Scientist: We have a 90-residue minibinder and its target, a TonB-dependent receptor from Bacteroidales, possibly just one domain of it.

Target: MISGRVISTEKEVVDFATVYLKGTSYGCSTNEKGLYHIQAPAGEYTLVVTAVGYKTVERKVRLIADDRVKENLVIAPLVTELGEVTVTTSGVSESINPHSMP

Starting design: NNLRRRRDRELKRSVIKILRKIQKFADEEIFSKKDRDKKKIREKFKELMDEIEKLLNEARSMKTKLARRLAALLEQAIEELETFFRIATQ

Modelled complex:
């Protein structure tokens, strides 16, 4: 099993994230605390975390049978020419709040 | 004026709703342990893509900084939805 928490580089919980093993159907969304857990067979995988408003991160991981692997993931806000663009956990949010750009 | 800010808030609310729908699609159809119903997956993918494209067109027609930022999020959402669809139809 792989489990952990997804946070932003600004130490915010990211609950709009999806964490999955690349090329497989093993994955899940993070909960309201940014926690995830994935059950998968033993093997070597690439763990992918995606969240709209954030850059995708990939991490190589190895699963051993009947073992528990902890992978805490840090993701950075997506930066456009207009500044940072993020989406929060509150649902109806005014926190799409990139920096002002000249 | 207040009408422009109202349009921005309504667009933002709609974008957040579609992002949650994409997560639900991924949780229920892609990453569940159930056998996949490819016809249902294709239908849901089309529904979600159509909804995203409508919101993207609306965002691009608006001249606010928030609308342009929301358009960028919608473009990323399209890429994520396409990725989930590829996983489901392999």
């Amino acid at each position: 099993m792989i489990s952990g928490r997804v946070i932003s580089t600004e130490k915010e919980v990211v609950d709009f994230a999806t964490v999955y093993l690349k090329g497989t159907s093993y994955g899940c969304s993070t909960n309201e605390k940014g926690l995830y857990h994935i059950q998968a067979p033993a093997g070597e995988y690439t763990l992918v975390v995606t969240a709209v408003g954030y850059k995708t991160v990939e991490r190589k991981v190895r699963l051993i049978a009947d073992d528990r692997v902890k992978e805490n993931l840090v993701i950075a806000p997506l930066v456009t020419e207009l500044g940072e663009v993020t989406v929060t956990t509150s649902g109806v949010s005014e926190s799409i709040n990139p920096h002002s750009m000249p | 004026n207040n009408l422009r800010r109202r349009r921005d808030r309504e667009l933002k609310r709609s974008v957040i709703k579609i992002l949650r729908k994409i997560q639900k699609f991924a949780d229920e159809e892609i990453f569940s342990k159930k056998d996949r119903d490819k016809k249902k997956i294709r239908e849901k993918f089309k529904e979600l893509m159509d909804e995203i494209e409508k919101l993207l067109n609306e965002a691009r027609s608006m001249k606010t900084k928030l609308a342009r930022r929301l358009a960028a999020l919608l473009e990323q959402a399209i890429e994520e939805l396409e990725t989930f669809f590829r996983i489901a139809t392999q």

How does the binder sit?

Colleague: Nothing here has been made or tested, so structures and outcomes alike are predictions. On binder helix 1, Arg20 and Gln23 lie against target Phe16, Asp27 hydrogen-bonds to target Ser29, and Phe31 covers target Thr18, Tyr20 and Ser25 through Gly27. On helix 3, Leu73, Gln76 and Glu80 gather around the target's Val52 loop, while Phe84 and Ile87 reach target Thr18 and Tyr20.

Scientist: With that as the parent, what does F84Y do?

Colleague: Predicted affinity falls sharply. On helix 3, the tyrosine keeps phenylalanine's contact with target Thr18 and adds a hydrogen bond to it. Perhaps that bond cannot repay the cost of taking the hydroxyl out of water.

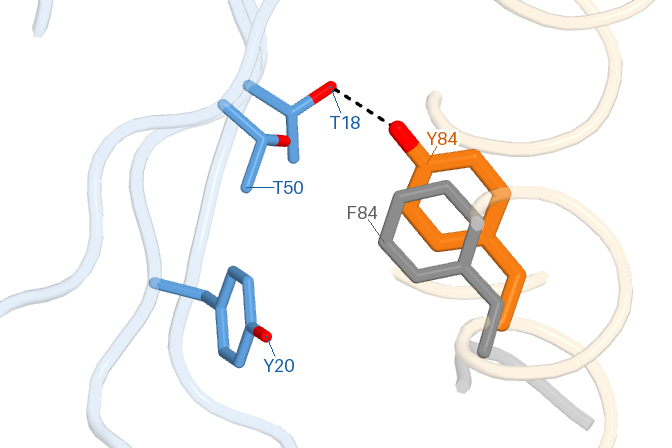
F84Y near target Thr18, Tyr20 and Thr50, with the old side chain gray, the new one orange and target residues blue. Dashes in these pictures mark polar contacts in a single prediction; only those that persist from model to model count as bonds in the text.

Scientist: What about L19F/Q23F/D27E/L66K?

Colleague: That candidate ranks far worse. The pose shifts, and although binder Phe19 still meets target Val52, Phe23 cannot make glutamine's hydrogen bond to the target backbone. Glu27 only grazes target Ser29, and Lys66 loses leucine's contact with target Ile96. No single replacement can be blamed.

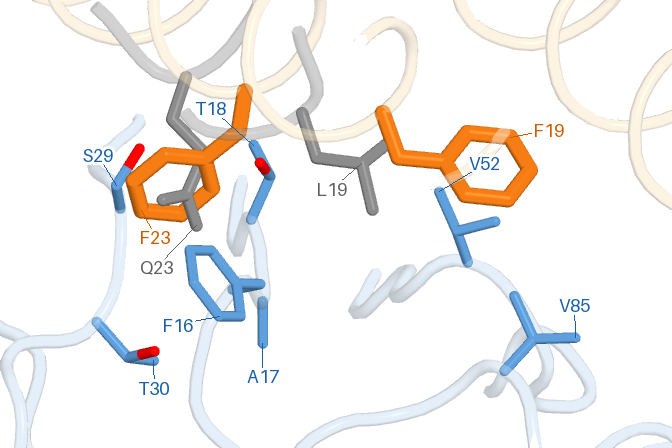
Q23F and L19F near target Phe16, Ser29 and Val52.

Scientist: And Q23A/A77Y?

Colleague: Computed binding drops steeply, and the model cannot place the binder reliably. Alanine removes the amide that bonded to target Phe16's backbone. Tyrosine adds a large ring on helix 3 where alanine just brushed target Val52, so crowding is also plausible.

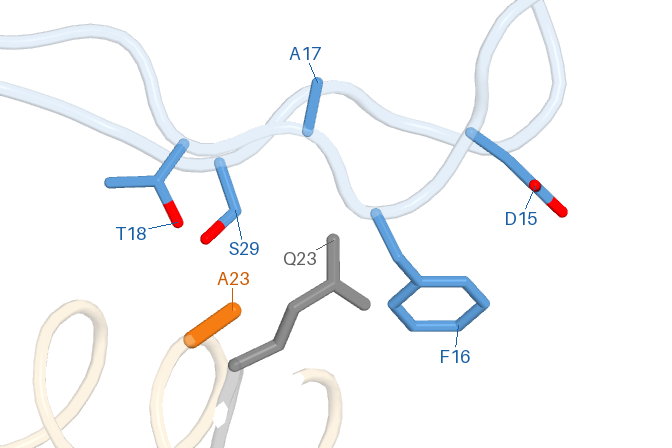
Q23A near target Phe16, Ala17 and Ser29.

Scientist: How does A77G/E80D/Q90H fare?

Colleague: It is much less likely to bind, by the model. The shorter Asp80 bonds to target Thr50 instead of Val52's backbone, while Gly77 and the terminal His90 make no lasting contact. The binder moves, and its Gln76 loses a bond to target Gly53. Glycine may also weaken the helix.

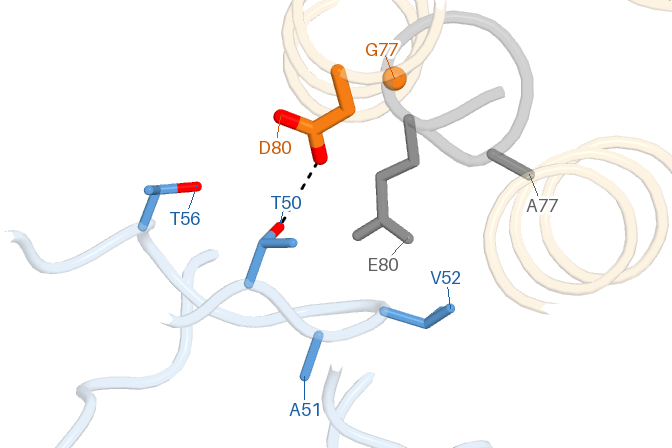
E80D and A77G near target Thr50, Ala51 and Val52.

Scientist: What happens with D27T/F31L on helix 1?

Colleague: Predicted affinity falls. Threonine touches target Cys28 and Ser29 but lacks aspartate's hydrogen bonds. Leucine covers less than the ring did, losing target Thr18 and Tyr26. New backbone bonds from binder Ser32 apparently do not compensate.

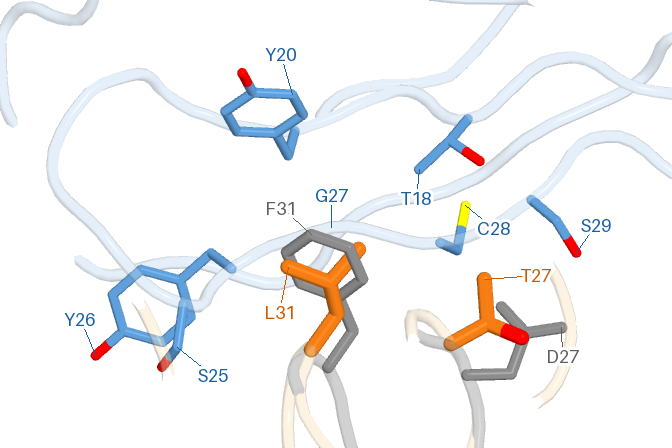
F31L and D27T near target Tyr20, Gly27 and Ser29.

Scientist: And K12R/D27E/L73F?

Colleague: It ranks worse. Binder Arg12 gains a salt bridge to target Glu94, and Phe73 keeps target Val52 while reaching Leu78 and Val87. But the longer Glu27 touches target Ser29 without hydrogen-bonding, which may outweigh those gains.

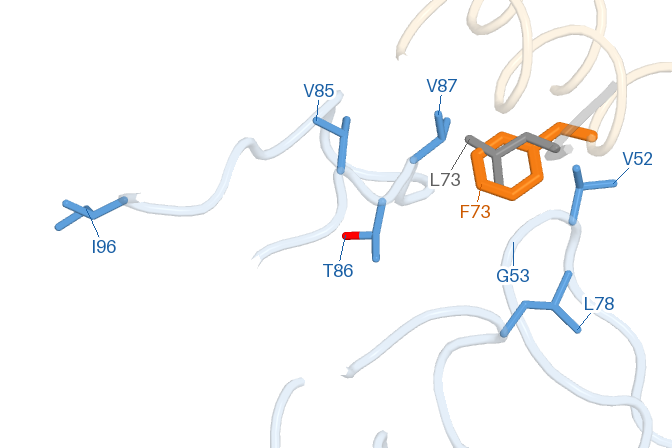
L73F near target Val52, Leu78 and Val87.

Scientist: What about R69K/L70V/A77I/E80R, all on helix 3?

Colleague: The set is computed to be strongly unfavorable, and no dependable pose emerges. The parent's Arg69 rests on target Leu82, and its Glu80 bonds to target Val52's backbone. Reversing that charge or enlarging Ala77 could disturb the fit, but the cause is unresolved.

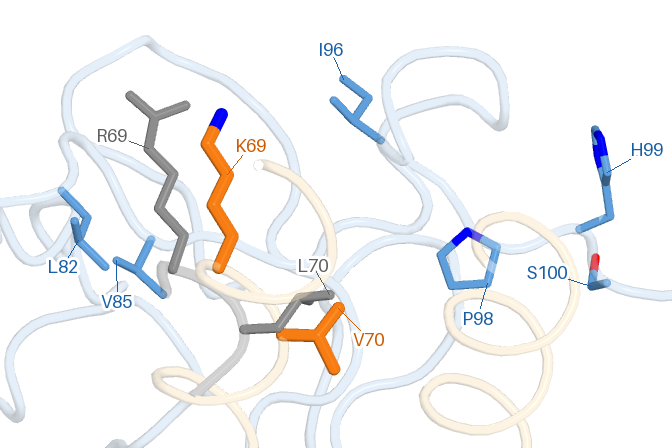
R69K and L70V near target Leu82, Val85 and Ile96.

Scientist: What does I30V do?

Colleague: Computed binding goes up, making this the new parent. Both side chains on helix 1 only skim target Ser25. Binder Leu73 gains contact with target Val92, but the local contacts do not explain the improvement.

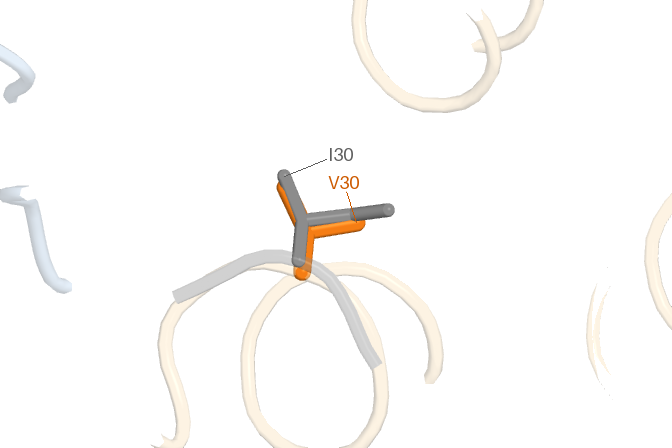
I30V, with no target residue close enough to be drawn.

Scientist: And D27A/F31Y/R68I/F84N?

Colleague: Predicted affinity falls a long way, and the pose changes. Ala27 cannot hydrogen-bond to target Ser29, and Tyr31 retreats to target Gly27 and Cys28. Ile68 and Asn84 lose target Leu82 and Thr18, respectively. Polar and nonpolar contacts disappear together, so their costs cannot be separated.

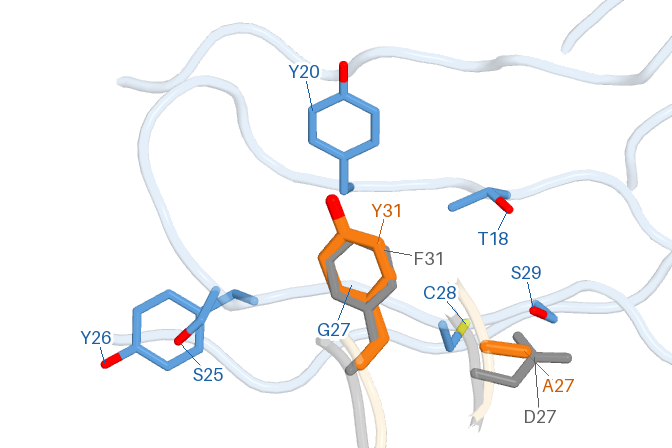
F31Y and D27A near target Tyr20, Gly27 and Ser29.

Scientist: How about Q23R/D27N/V30A?

Colleague: By the model, it is less likely to bind. Asn27 preserves the bonds to target Ser29, and Ala30 remains marginal. Arg23 trades glutamine's packing against target Phe16 and Ser29 for backbone bonds to Asp15 and Thr30, possibly a poor exchange. Binder Arg36 also loses its bond to target Ser25.

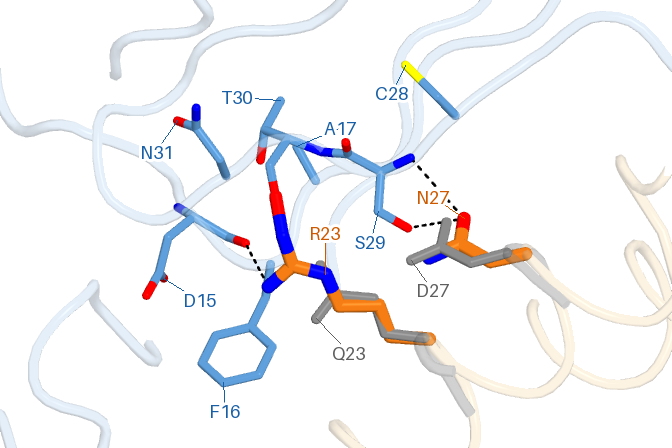
Q23R and D27N near target Asp15, Ser29 and Thr30.

Scientist: What comes of K12E/L70I/L73M/A77M?

Colleague: It ranks far worse, with no trustworthy placement. In the parent, Lys12, Leu70 and Leu73 all meet target Val92. This candidate changes that whole cluster, reverses a charge and enlarges Ala77 beside target Val52. Any of these might matter.

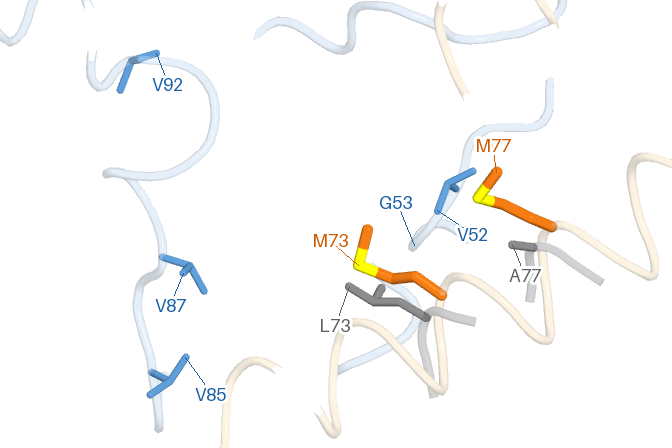
L73M and A77M near target Val52, Val85 and Val92.

Scientist: And K12Y/F31I/L66K/A77V?

Colleague: Computed binding goes down sharply, and the pose is again uncertain. Isoleucine replaces the broad ring over target Tyr20 and Gly27, while the parent's Lys12 and Leu66 contacts with target Val92 and Glu94 are put at risk. Every candidate enlarging Ala77 has lacked a reliable pose, though always with other replacements present.

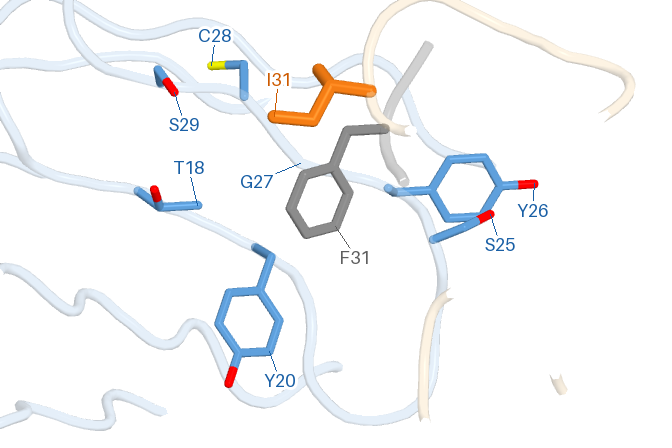
F31I laid onto the parent's pose, near target Thr18, Tyr20 and Gly27.

Scientist: What about R20M/R69Q/A72I/I87L?

Colleague: Predicted affinity rises, and all four are carried forward. Met20 exchanges arginine's backbone bond to target Thr89 for packing against Phe16, which binder Ile16 and Leu19 now also touch. Gln69 bonds to target Glu84's backbone, Ile72 reaches target Thr80 where alanine made no stable contact, and Leu87 keeps target Tyr20 while trading Ser25 for Gly23. Better nonpolar coverage may explain the gain.

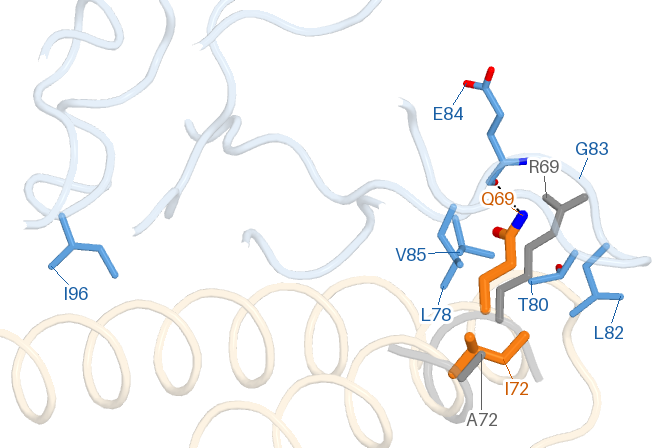
R69Q and A72I near target Thr80, Leu82 and Glu84.

Scientist: What does L19M do on helix 1?

Colleague: The replacement is computed to be unfavorable. Leucine touches both target Phe16 and Val52, whereas methionine keeps only Val52. Binder Leu73 also loses target Val85. A long, flexible chain may fit this space less well.

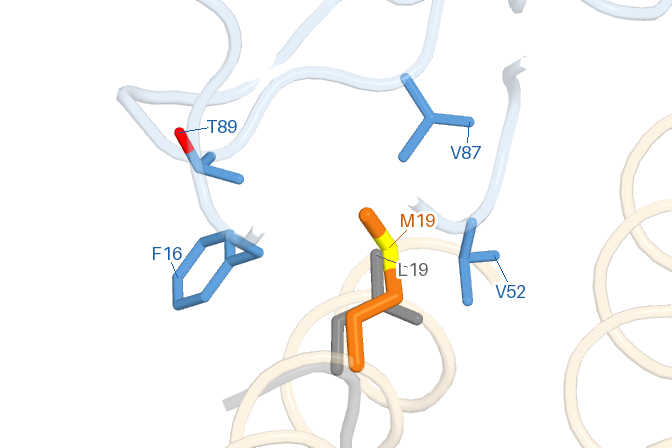
L19M near target Phe16 and Val52.

Scientist: And Q23A/Q69N/L73I/F84L?

Colleague: Predicted affinity falls heavily, and the binder shifts. Ala23 loses the bonds to target Ala17 and Ser29, and Asn69 loses the one to Glu84. Ile73 keeps target Val52 and Val85 but loses Val87, while Leu84 scarcely reaches target Thr18 and leaves Tyr20. Smaller side chains may leave gaps along both helices.

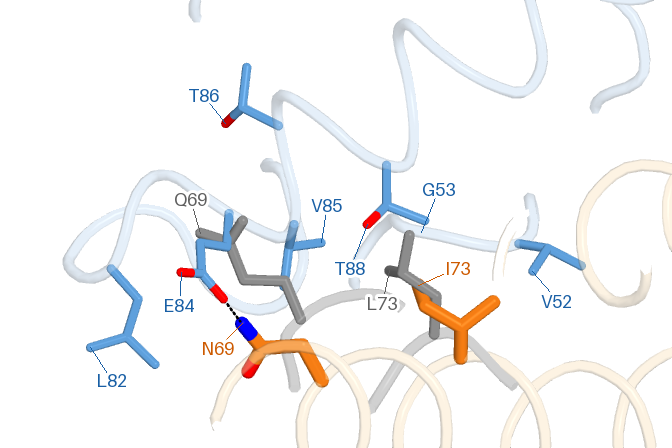
L73I and Q69N near target Val52, Glu84 and Val85.

Scientist: How does I16R/L19A/L70Q compare?

Colleague: It ranks better and becomes the parent. Binder Arg16 only brushes target Phe16, Ala19 keeps target Val52, and Gln70 has no persistent contact. The pose shifts, however, bringing binder Gln69, Ile72 and Leu73 against target Val79, Leu78 and Gly53, respectively. That reseating may matter more than the replaced residues' own contacts.

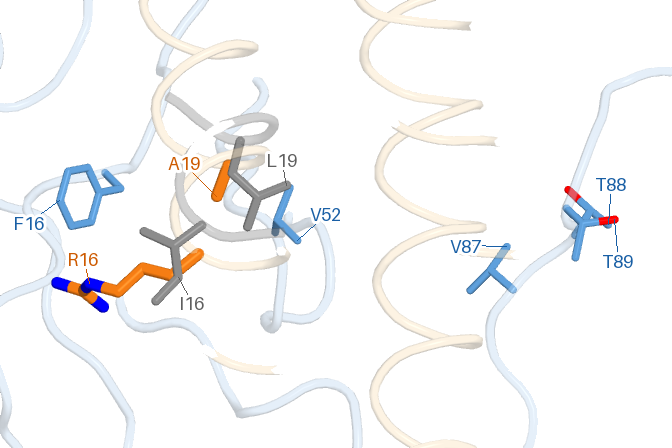
I16R and L19A near target Phe16, Val52 and Val87.

Scientist: What about L73I/E80I?

Colleague: Computed binding goes up, so this pair joins the parent. Ile73 meets target Val52 and Gly53 as leucine did. Ile80 rests against Val52, where glutamate had only glancing contact, and binder Ala77 now settles there too. A nonpolar neighbor plausibly suits that valine better than a charge, though neither replacement is isolated.

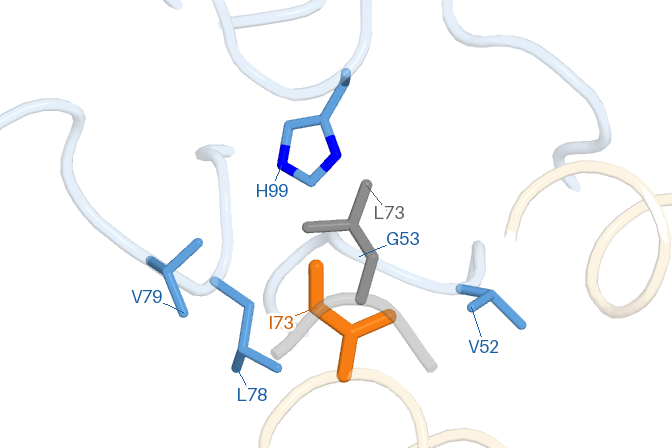
L73I near target Val52, Gly53 and Leu78.

Scientist: And Q23F/L87Y?

Colleague: Predicted affinity is essentially unchanged, and the parent stays. Phe23 lies against target Phe16, Ala17 and Ser29 without glutamine's hydrogen bonds. Tyr87 keeps leucine's contacts and adds a bond to target Gly23's backbone. Gains and losses may cancel, so glutamine does not look indispensable at binder position 23.

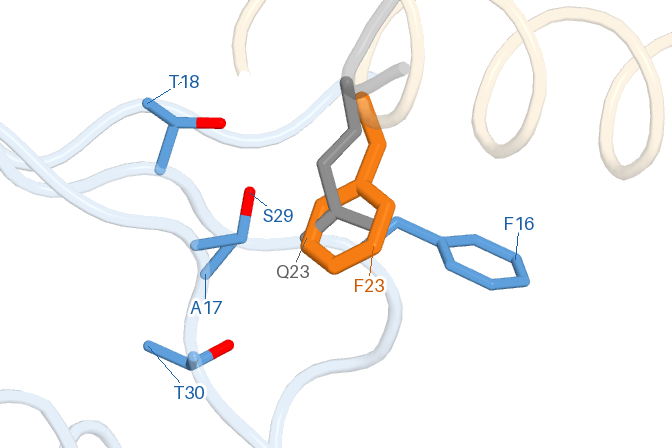
Q23F near target Phe16, Ala17 and Ser29.

Scientist: What happens with V30Q/I80Q?

Colleague: This candidate is far less likely to bind, by the model. Gln30 loses valine's packing against target Ser25, as does neighboring binder Phe31, and Gln23 loses its bond to target Ser29. Gln80 still touches target Val52, but places a polar amide against a hydrophobic side chain, which may be costly.

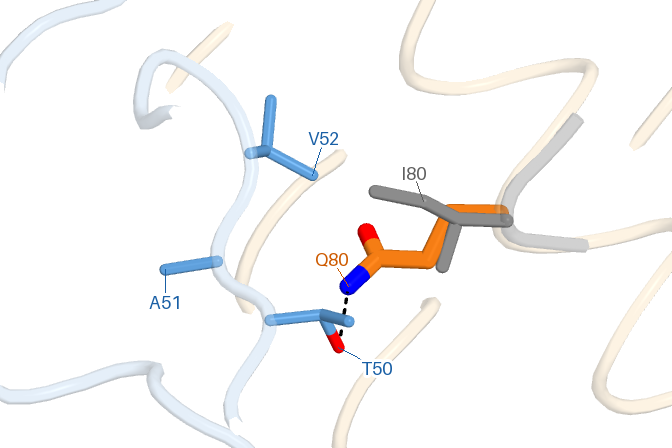
I80Q near target Thr50, Ala51 and Val52.

Scientist: Which design is best overall?

Colleague: The one carrying I16R/L19A/R20M/I30V/R69Q/L70Q/A72I/L73I/E80I/I87L. It ranks far better than the start, with a confidently predicted interface in which binder Arg16 now forms a salt bridge to target Asp15.

Its sequence is: NNLRRRRDRELKRSVRKIAMKIQKFADEEVFSKKDRDKKKIREKFKELMDEIEKLLNEARSMKTKLARQQAIILEQAIEILETFFRLATQ

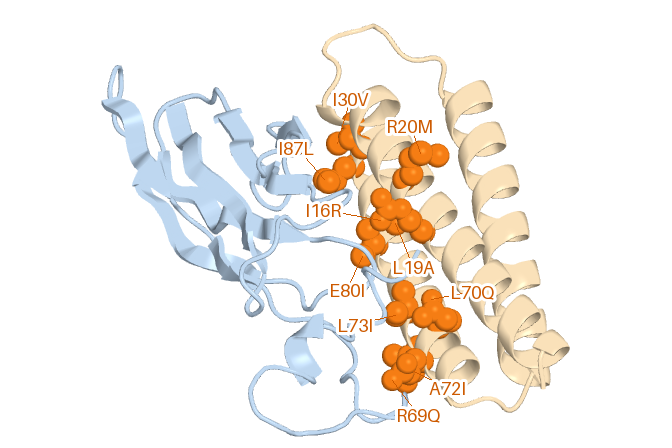
The whole final complex, with the target pale blue, the binder pale orange and side chains that differ from the start as orange spheres.

Scientist: So what does this target want from a binder?

Colleague: The predictions favor nonpolar cover for three patches. Target Phe16 takes binder Met20 and a small Ala19. Target Val52 takes Ile73, Ala77 and Ile80, with Ile72 alongside on target Leu78 and Val79. The surface around target Thr18, Tyr20 and Ser25 takes the rings of Phe31 and Phe84, flanked by Val30 and Leu87.

Among the polar contacts, the best design keeps Gln23 and a short Asp27 bonded to target Ser29, and Gln76 bonded to the backbone of target Gly53 and Tyr54.

The clearest things to avoid are tyrosine at binder position 84 and methionine at 19, each computed to be unfavorable alone. With less certainty, since the replacements came in groups, the predictions discourage enlarging Ala77, cutting Gln23 to alanine, replacing Phe31, losing Asp27's hydrogen bonds and putting glutamine at 30 and 80.